# Antibody edits against spore coat protein Z

The target is spore coat protein Z from Bacillaceae, possibly a single domain of it.

Target sequence: MSLFNECGKASNHSDNHCNSCICNMLRKLTAGRIVDIILSGEDFTNLVFTCFDSKTCCATFLDETSTFIADCNKIEAIRLVNG

Starting antibody Fv, with heavy (H:) and light (L:) chains each numbered sequentially: VH: EVQLVESGGGLIQPGGSLRLSCVVSGFTVSPQLMSWIRQAPGKGLEWVSVIYNERNIYYADSVKGRFTISRDSSQNTLYLQMNSLRAEDTAVYYCARINPAFDAWGQGTLVTVSS VL: DIQMTQSPSPLSASVGDRVTITCQASQDVDDALNWYQQKPGKAPKLLIHDASTLHAGVPSRFSGSGSGTDFTFTISSLQPEDIATYYCQQFYGPPVTFGGGTKVEIK

This is the structural model for those sequences.
């Protein structure tokens, strides 16, 4: 898995598929931040944000055992764990 | 306060083994992305290993098969197990976190491999 | 492997000078290029990440620019406390690689 280069700089393309509050917040979020997310009423805790792909609206997170990919339009909330 | 403190360095003969520890505070060692970087005396920085999670661990070619990065979240500690040590492994070893670059470093622990 | 070539090395300048260090990658690394300062006997310190983003708490006289293969680090007005070795580092993909370093000295 090549996590470094999948978080390339957003192109200057106008892409409006990912326009939710959460999607816009993820565009600004620093890779490596530890967060919790709420998805379908479930609290998914202690994730490291690594990448947001504005073409697909996919946000990539890591927990200790797996890679967790979510559609930014479906995330209900983000908790910034350490600040 | 973010702090990283390395320990376990010392003098060892070629072929020997050492385990380095890096105790962290102000954040949790898991799921944080963590790395070891080394610096031979008078030389530049050389990346050794990174742990993203238990399934995403990477090593420099010069240490593959000899070094193992791991972590213990209950002790908030990152480890580097170093086996089959060689003279060229002589360096100060730093642990660092990645957020999004190496934004916090320990002060390093010296490993000297000499006959 | 992605090779990182820094120049000049070493570099001698006077207090108040504009100092420029370049870093060249052997292949396109997008903007995944970071800059570190290391003073003698100390651990490195992050100054700039993602080519141009100033890390929190870093003085504004430090800046970075570039993308792809050619990157520039600038100290707009050299201060005595800026005596150090500066390293670029790519984070595009493994293995992680650093430049050879540029030692900056005051004349």
């Amino acid at each position: 898995m090549s996590l470094f280069n999948e978080c390339g700089k957003a192109s200057n393309h106008s892409d409006n598929h990912c326009n939710s509050c959460i999607c816009n917040m993820l565009r600004k979020l620093t890779a490596g931040r530890i967060v919790d997310i709420i998805l379908s009423g479930e609290d998914f805790t202690n994730l490291v944000f690594t990448c947001f792909d504005s073409k697909t609206c996919c946000a990539t997170f890591l927990d200790e055992t797996s890679t967790f990919i979510a559609d930014c339009n479906k995330i209900e909330a983000i908790r910034l764990v350490n600040g | 306060e973010v702090q990283l403190v390395e320990s376990g360095g010392g003098l060892i003969q070629p072929g020997g083994s050492l385990r380095l520890s890096c105790v962290v505070s102000g954040f949790t060692v898991s799921p944080q992305l963590m790395s070891w970087i080394r610096q031979a005396p008078g030389k530049g920085l050389e990346w050794v290993s990174v742990i993203y999670n238990e399934r995403n661990i990477y090593y420099a070619d010069s240490v593959k098969g000899r070094f193992t990065i791991s972590r213990d979240s209950s002790q908030n500690t990152l480890y580097l197990q170093m086996n089959s040590l060689r003279a060229e492994d002589t360096a100060v070893y730093y642990c660092a976190r990645i957020n999004p670059a190496f934004d916090a470093w320990g002060q390093g622990t010296l490993v000297t491999v000499s006959s | 492997d992605i090779q990182m070539t820094q120049s000049p090395s070493p570099l001698s300048a006077s207090v108040g000078d504009r100092v420029t260090i370049t870093c060249q990658a052997s292949q396109d690394v997008d903007d995944a290029l970071n800059w570190y300062q290391q003073k003698p006997g100390k651990a490195p310190k992050l100054l700039i990440h993602d080519a141009s983003t100033l890390h929190a708490g870093v003085p504004s006289r430090f800046s970075g620019s570039g993308s792809g293969t050619d990157f520039t680090f600038t100290i707009s007005s050299l201060q005595p406390e800026d005596i150090a070795t500066y390293y670029c580092q790519q984070f595009y993909g493994p293995p992680v690689t650093f430049g050879g370093g540029t030692k900056v000295e005051i004349k």

Every structure and outcome here is a computed prediction, with no experimental confirmation.

## Round 1: N to L at position H:99, G to S at position L:93

If the starting design acquires both edits, which way does binding move?

Prediction: Upward, most likely. H:N99 only grazes target T30 through R33, whereas leucine packs against target G32 and R33, perhaps because a nonpolar side chain fits that surface better. Serine at L:93 loses glycine's faint contact with target F4, and a hydrogen bond from the H:E54 backbone to target E64 disappears. Neither edit can be credited alone, and both enter the running best.

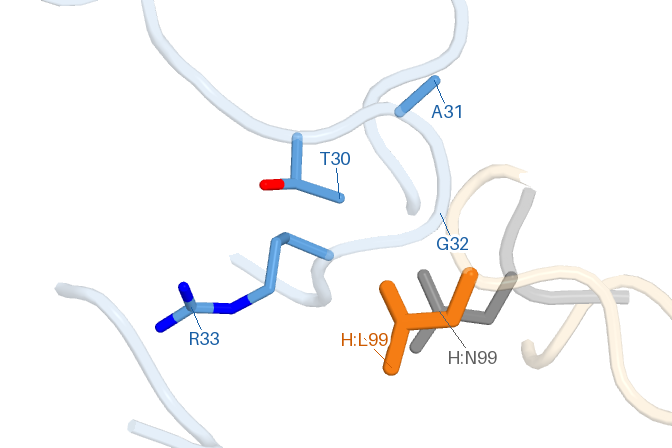
N to L at position H:99 beside target T30 through R33, with the old side chain gray, the new one orange and the target blue. Only one of the repeated predictions is pictured each time, with dashes for its possible hydrogen bonds; a bond that most other predictions lack is treated as absent in the text.

## Round 2: A to E at position L:32

Does this glutamate affect how the antibody binds?

Prediction: It seems to, and binding improves. Alanine makes no lasting target contact and glutamate merely brushes target F4, so the contacts do not explain the gain. The edit is kept.

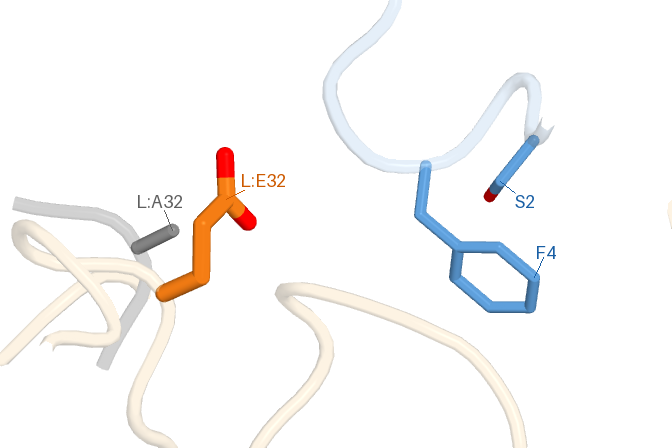
A to E at position L:32, with target S2 and F4.

## Round 3: V to F at position H:50

How does this larger side chain change binding?

Prediction: It erodes binding. Valine skims target F4, while phenylalanine packs against it. H:L33 also gains contact with target L3, but H:R55 stops packing against target T65. The bulky ring may shift its neighbours at a cost that outweighs the added packing. Valine stays.

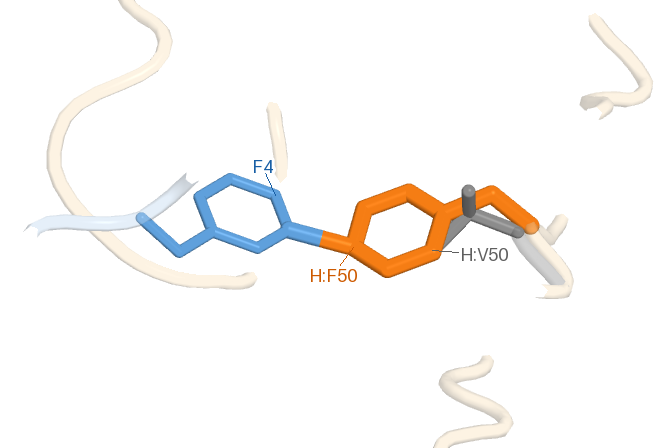
V to F at position H:50, with target F4.

## Round 4: P to R at position H:31, N to S at position H:53, L to F at position L:33

Suppose the running best takes all three: where does binding go?

Prediction: Sharply downward. Beforehand, H:P31 rests on target I34 and N46, H:N53 hydrogen-bonds to the backbone of target D63 and S66, and L:L33 has no stable contact. The variant cannot be placed reliably, so its contacts are unknown and the damage cannot be apportioned. None is kept.

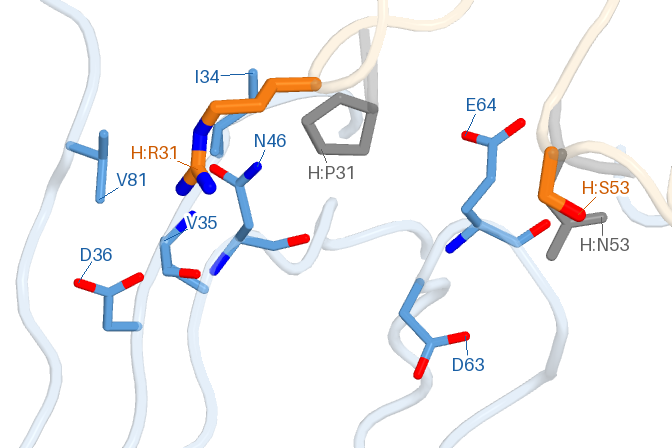
P to R at position H:31 and N to S at position H:53, overlaid on the earlier pose near target I34, N46, D63 and E64.

## Round 5: S to R at position H:30, N to F at position H:56, S to G at position L:93

Do these edits affect binding?

Prediction: They appear to strengthen it. At H:30, a hydrogen bond to target E64 becomes a salt bridge, while H:R71 loses its own bridge to that residue. H:N56 hardly reaches target L62 and T67, but phenylalanine lies against target L3, L62 and S66, plausibly burying hydrophobic surface. L:93 grazes target F4 either way. All three carry forward, their separate effects unresolved.

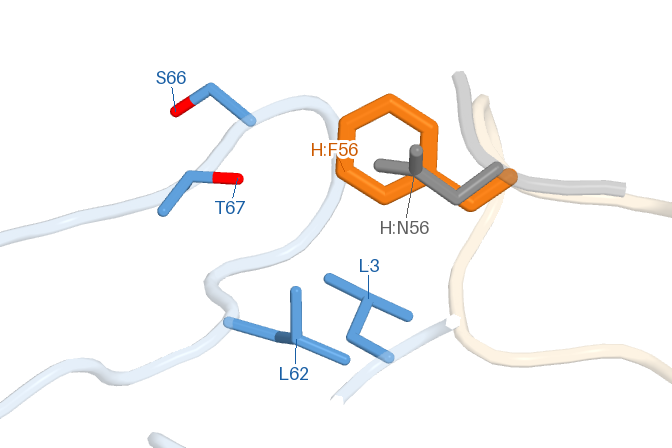
N to F at position H:56, with target L3, L62, S66 and T67.

## Round 6: Y to L at position H:52

Briefly, what does replacing this ring do to binding?

Prediction: It boosts binding. Tyrosine contacts target M1, L3 and L62, while leucine settles against target L3 and F4. A smaller, wholly nonpolar side chain probably fits this hydrophobic pair better. The edit joins the running best.

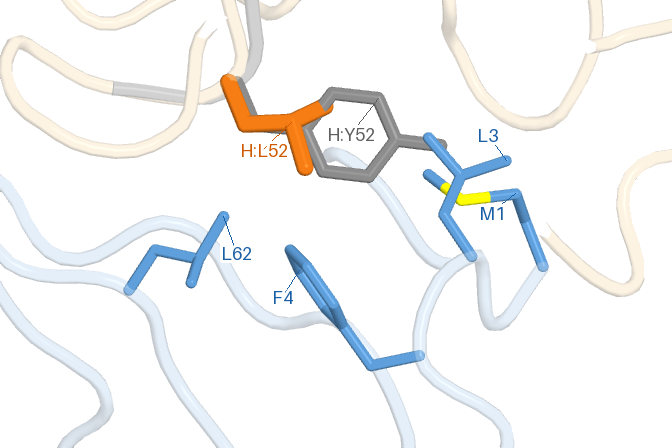
Y to L at position H:52, with target M1, L3, F4 and L62.

## Round 7: Y to T at position H:58, D to Q at position L:30, E to L at position L:32

Which way would binding move with this combination?

Prediction: Far downward, most likely. Of the original residues, only L:D30 steadily touches the target, at K9. Removing negative charges near that lysine may hurt, but the variant has no dependable bound structure in which to check. The edits are dropped.

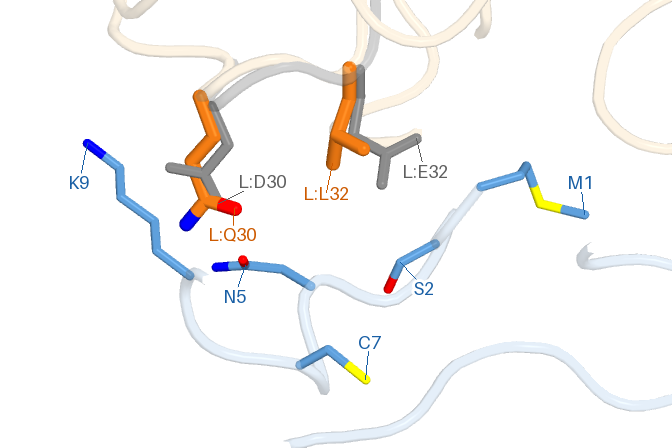
E to L at position L:32 and D to Q at position L:30, overlaid on the earlier pose near target S2, N5 and K9.

## Round 8: F to N at position H:56, P to G at position H:100, E to H at position L:32

Is binding affected by these changes?

Prediction: Seemingly so, and it weakens. H:56 trades packing against target L62 and S66 for glancing contacts. H:100 exchanges packing against target T30 and A31 for a backbone hydrogen bond to A31. Histidine at L:32 newly meets target M1 and S2, hydrogen-bonding to the latter's backbone. The new bonds may not repay the lost nonpolar packing. The running best stands.

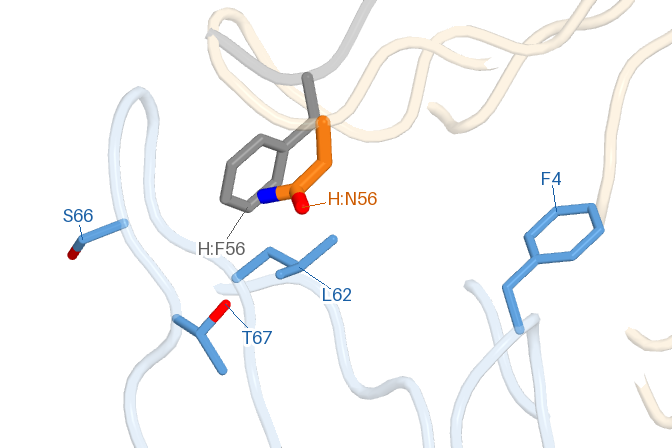
F to N at position H:56, with target F4, L62, S66 and T67.

## Round 9: F to D at position L:91

How does an aspartate here change binding?

Prediction: It leaves binding about as is. In the running best, L:F91 has no persistent target contact, and aspartate only skims target M1 through F4, so little seems to be at stake. Phenylalanine stays.

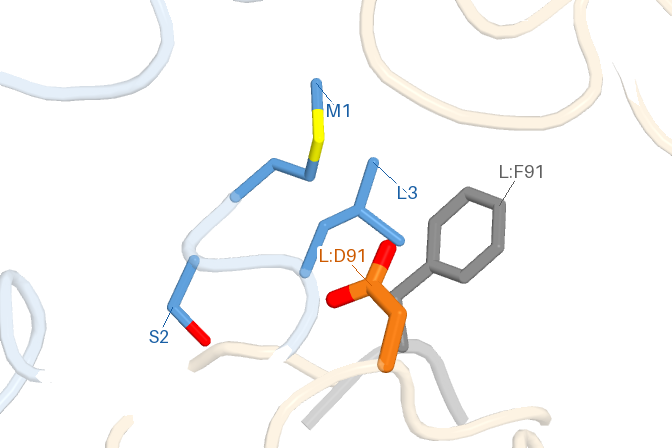
F to D at position L:91, with target M1, S2 and L3.

## Round 10: F to L at position H:27, E to K at position H:54, D to S at position L:50

If the running best acquires this set, where does binding head?

Prediction: Steeply downward. Lysine at H:54 turns a like-charge pairing with target E64 into a salt bridge. However, H:R30 switches its bridge from target E64 to D36, and H:P31 leaves target I34 and N46. H:27 also loses its packing against target G83, while L:50 remains out of contact. Lysine may displace the arginine, though no edit is isolated. All are discarded.

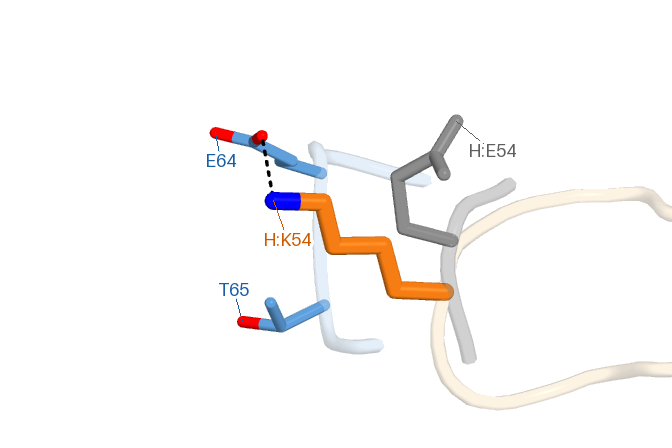
E to K at position H:54, with target E64 and T65.

## Round 11: L to E at position H:52, L to N at position H:99, Y to W at position L:92

Do these edits make a difference to binding?

Prediction: They seem to weaken it greatly. In the running best, H:L52 sits against target L3 and F4, H:L99 against target T30, G32 and R33, and L:Y92 against target N5. The variant finds no trustworthy placement. Burying a charge beside hydrophobic residues and reversing an edit from round 1 are plausible causes. Nothing carries forward.

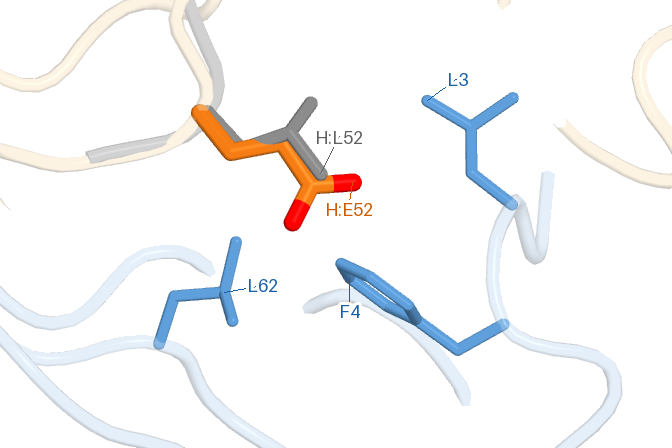
L to E at position H:52, overlaid on the earlier pose near target L3, F4 and L62.

## Round 12: P to Y at position H:31, G to D at position L:93

In short, what does this pair do to binding?

Prediction: It reduces binding. Tyrosine keeps proline's contacts with target I34 and N46, adds a hydrogen bond to N46 and reaches target E64, but loses target V48. L:93 touches the target only lightly in either form. Compact proline may suit this partly hydrophobic patch better, although the aspartate could also be responsible. Neither is kept.

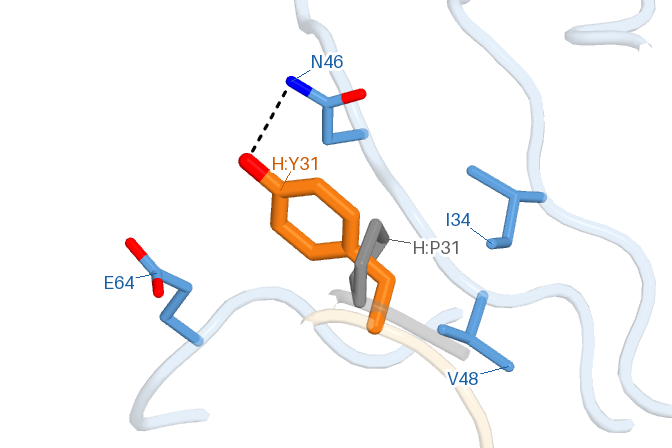
P to Y at position H:31, with target I34, N46, V48 and E64.

## Round 13: D to N at position L:30

Were the running best to lose this charge, which way would binding move?

Prediction: Probably nowhere. Aspartate's contact with target K9 goes, while L:E32 gains a hydrogen bond to target S2 and L:P94 meets target F4. These shifts may cancel. Aspartate stays.

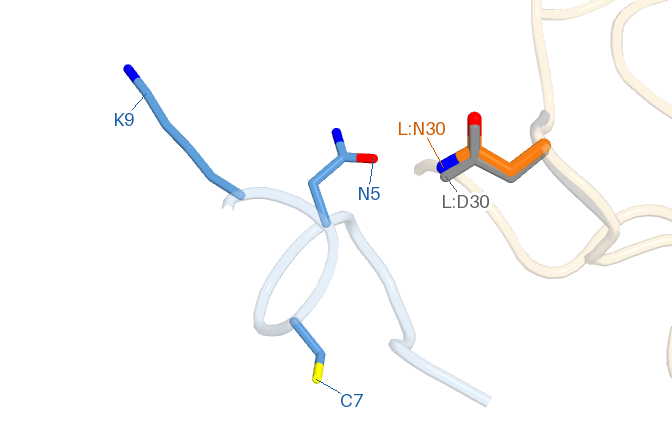
D to N at position L:30, with target N5, C7 and K9.

## Round 14: D to H at position L:30

Does histidine at the same position affect binding?

Prediction: It doesn't appear to. Contact with target K9 is again lost, and H:L99 leaves target T30, while L:P94 and L:V96 pick up target F4. Together with round 13, this suggests the lysine contact is dispensable. The running best is unchanged.

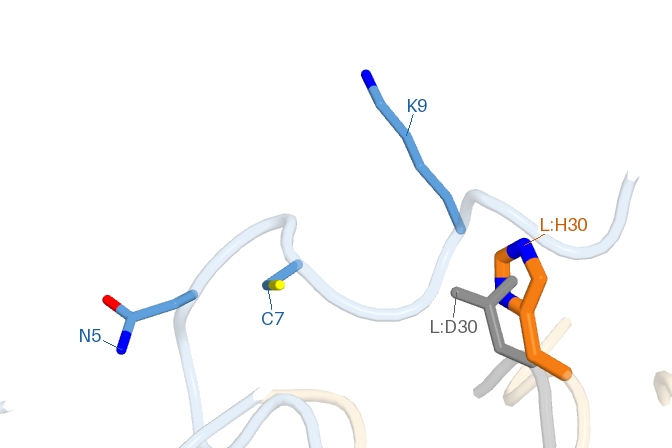
D to H at position L:30, with target N5, C7 and K9.

## Round 15: N to S at position H:53

How does this serine, on its own, change binding?

Prediction: It erodes binding severely. Asparagine hydrogen-bonds to the backbone of target D63 and S66 and packs against target E64 and T65. With serine, no reliable bound arrangement emerges, probably because its short hydroxyl side chain cannot span the loop as the amide does. This edit alone could account for round 4. Asparagine stays.

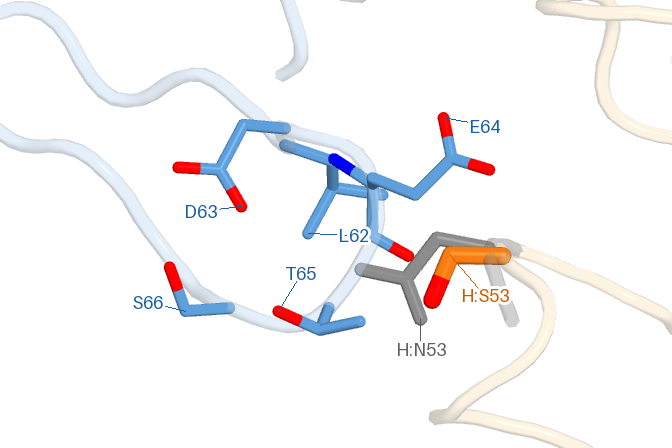
N to S at position H:53, overlaid on the earlier pose near target L62 through S66.

## The overall best

The design from round 6 is predicted to bind far better than the start, with moderate confidence in its interface. Its new residues are H:R30, H:L52, H:F56, H:L99 and L:E32.

Final sequence: VH: EVQLVESGGGLIQPGGSLRLSCVVSGFTVRPQLMSWIRQAPGKGLEWVSVILNERFIYYADSVKGRFTISRDSSQNTLYLQMNSLRAEDTAVYYCARILPAFDAWGQGTLVTVSS VL: DIQMTQSPSPLSASVGDRVTITCQASQDVDDELNWYQQKPGKAPKLLIHDASTLHAGVPSRFSGSGSGTDFTFTISSLQPEDIATYYCQQFYGPPVTFGGGTKVEIK

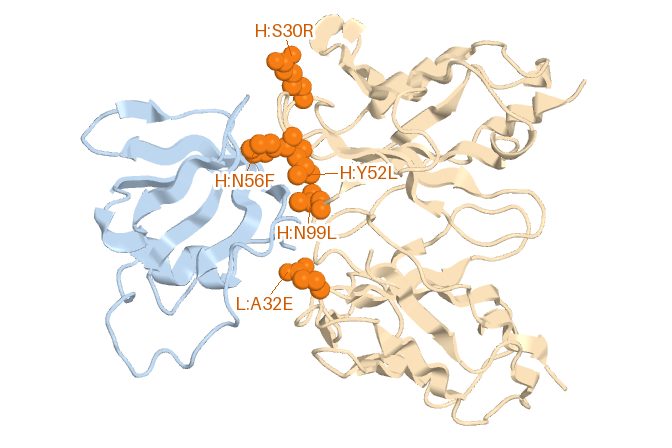
The whole final complex, with the target pale blue, the binder pale orange and side chains that differ from the start as orange spheres.

## What this target wants

The predictions favor an interface carried mainly by the heavy chain. At the target's D63 to S66 loop, they favor asparagine at H:53 for its backbone hydrogen bonds. Against target L3 and F4, they prefer leucine to tyrosine at H:52.

Grouped edits give less direct support for arginine at H:30 beside target E64, phenylalanine at H:56 over target L62, leucine at H:99 against target G32 and R33, and prolines at H:31 and H:100. In the light chain, glutamate is favored over alanine at L:32 for unclear reasons, while L:30 and L:91 tolerate the single edits tried.

The predictions argue against shortening H:N53, placing a bulky ring at H:50 and, more tentatively, making H:52, H:56 or H:99 polar. They also suggest avoiding new salt bridges or hydrogen bonds that come at the expense of existing packing.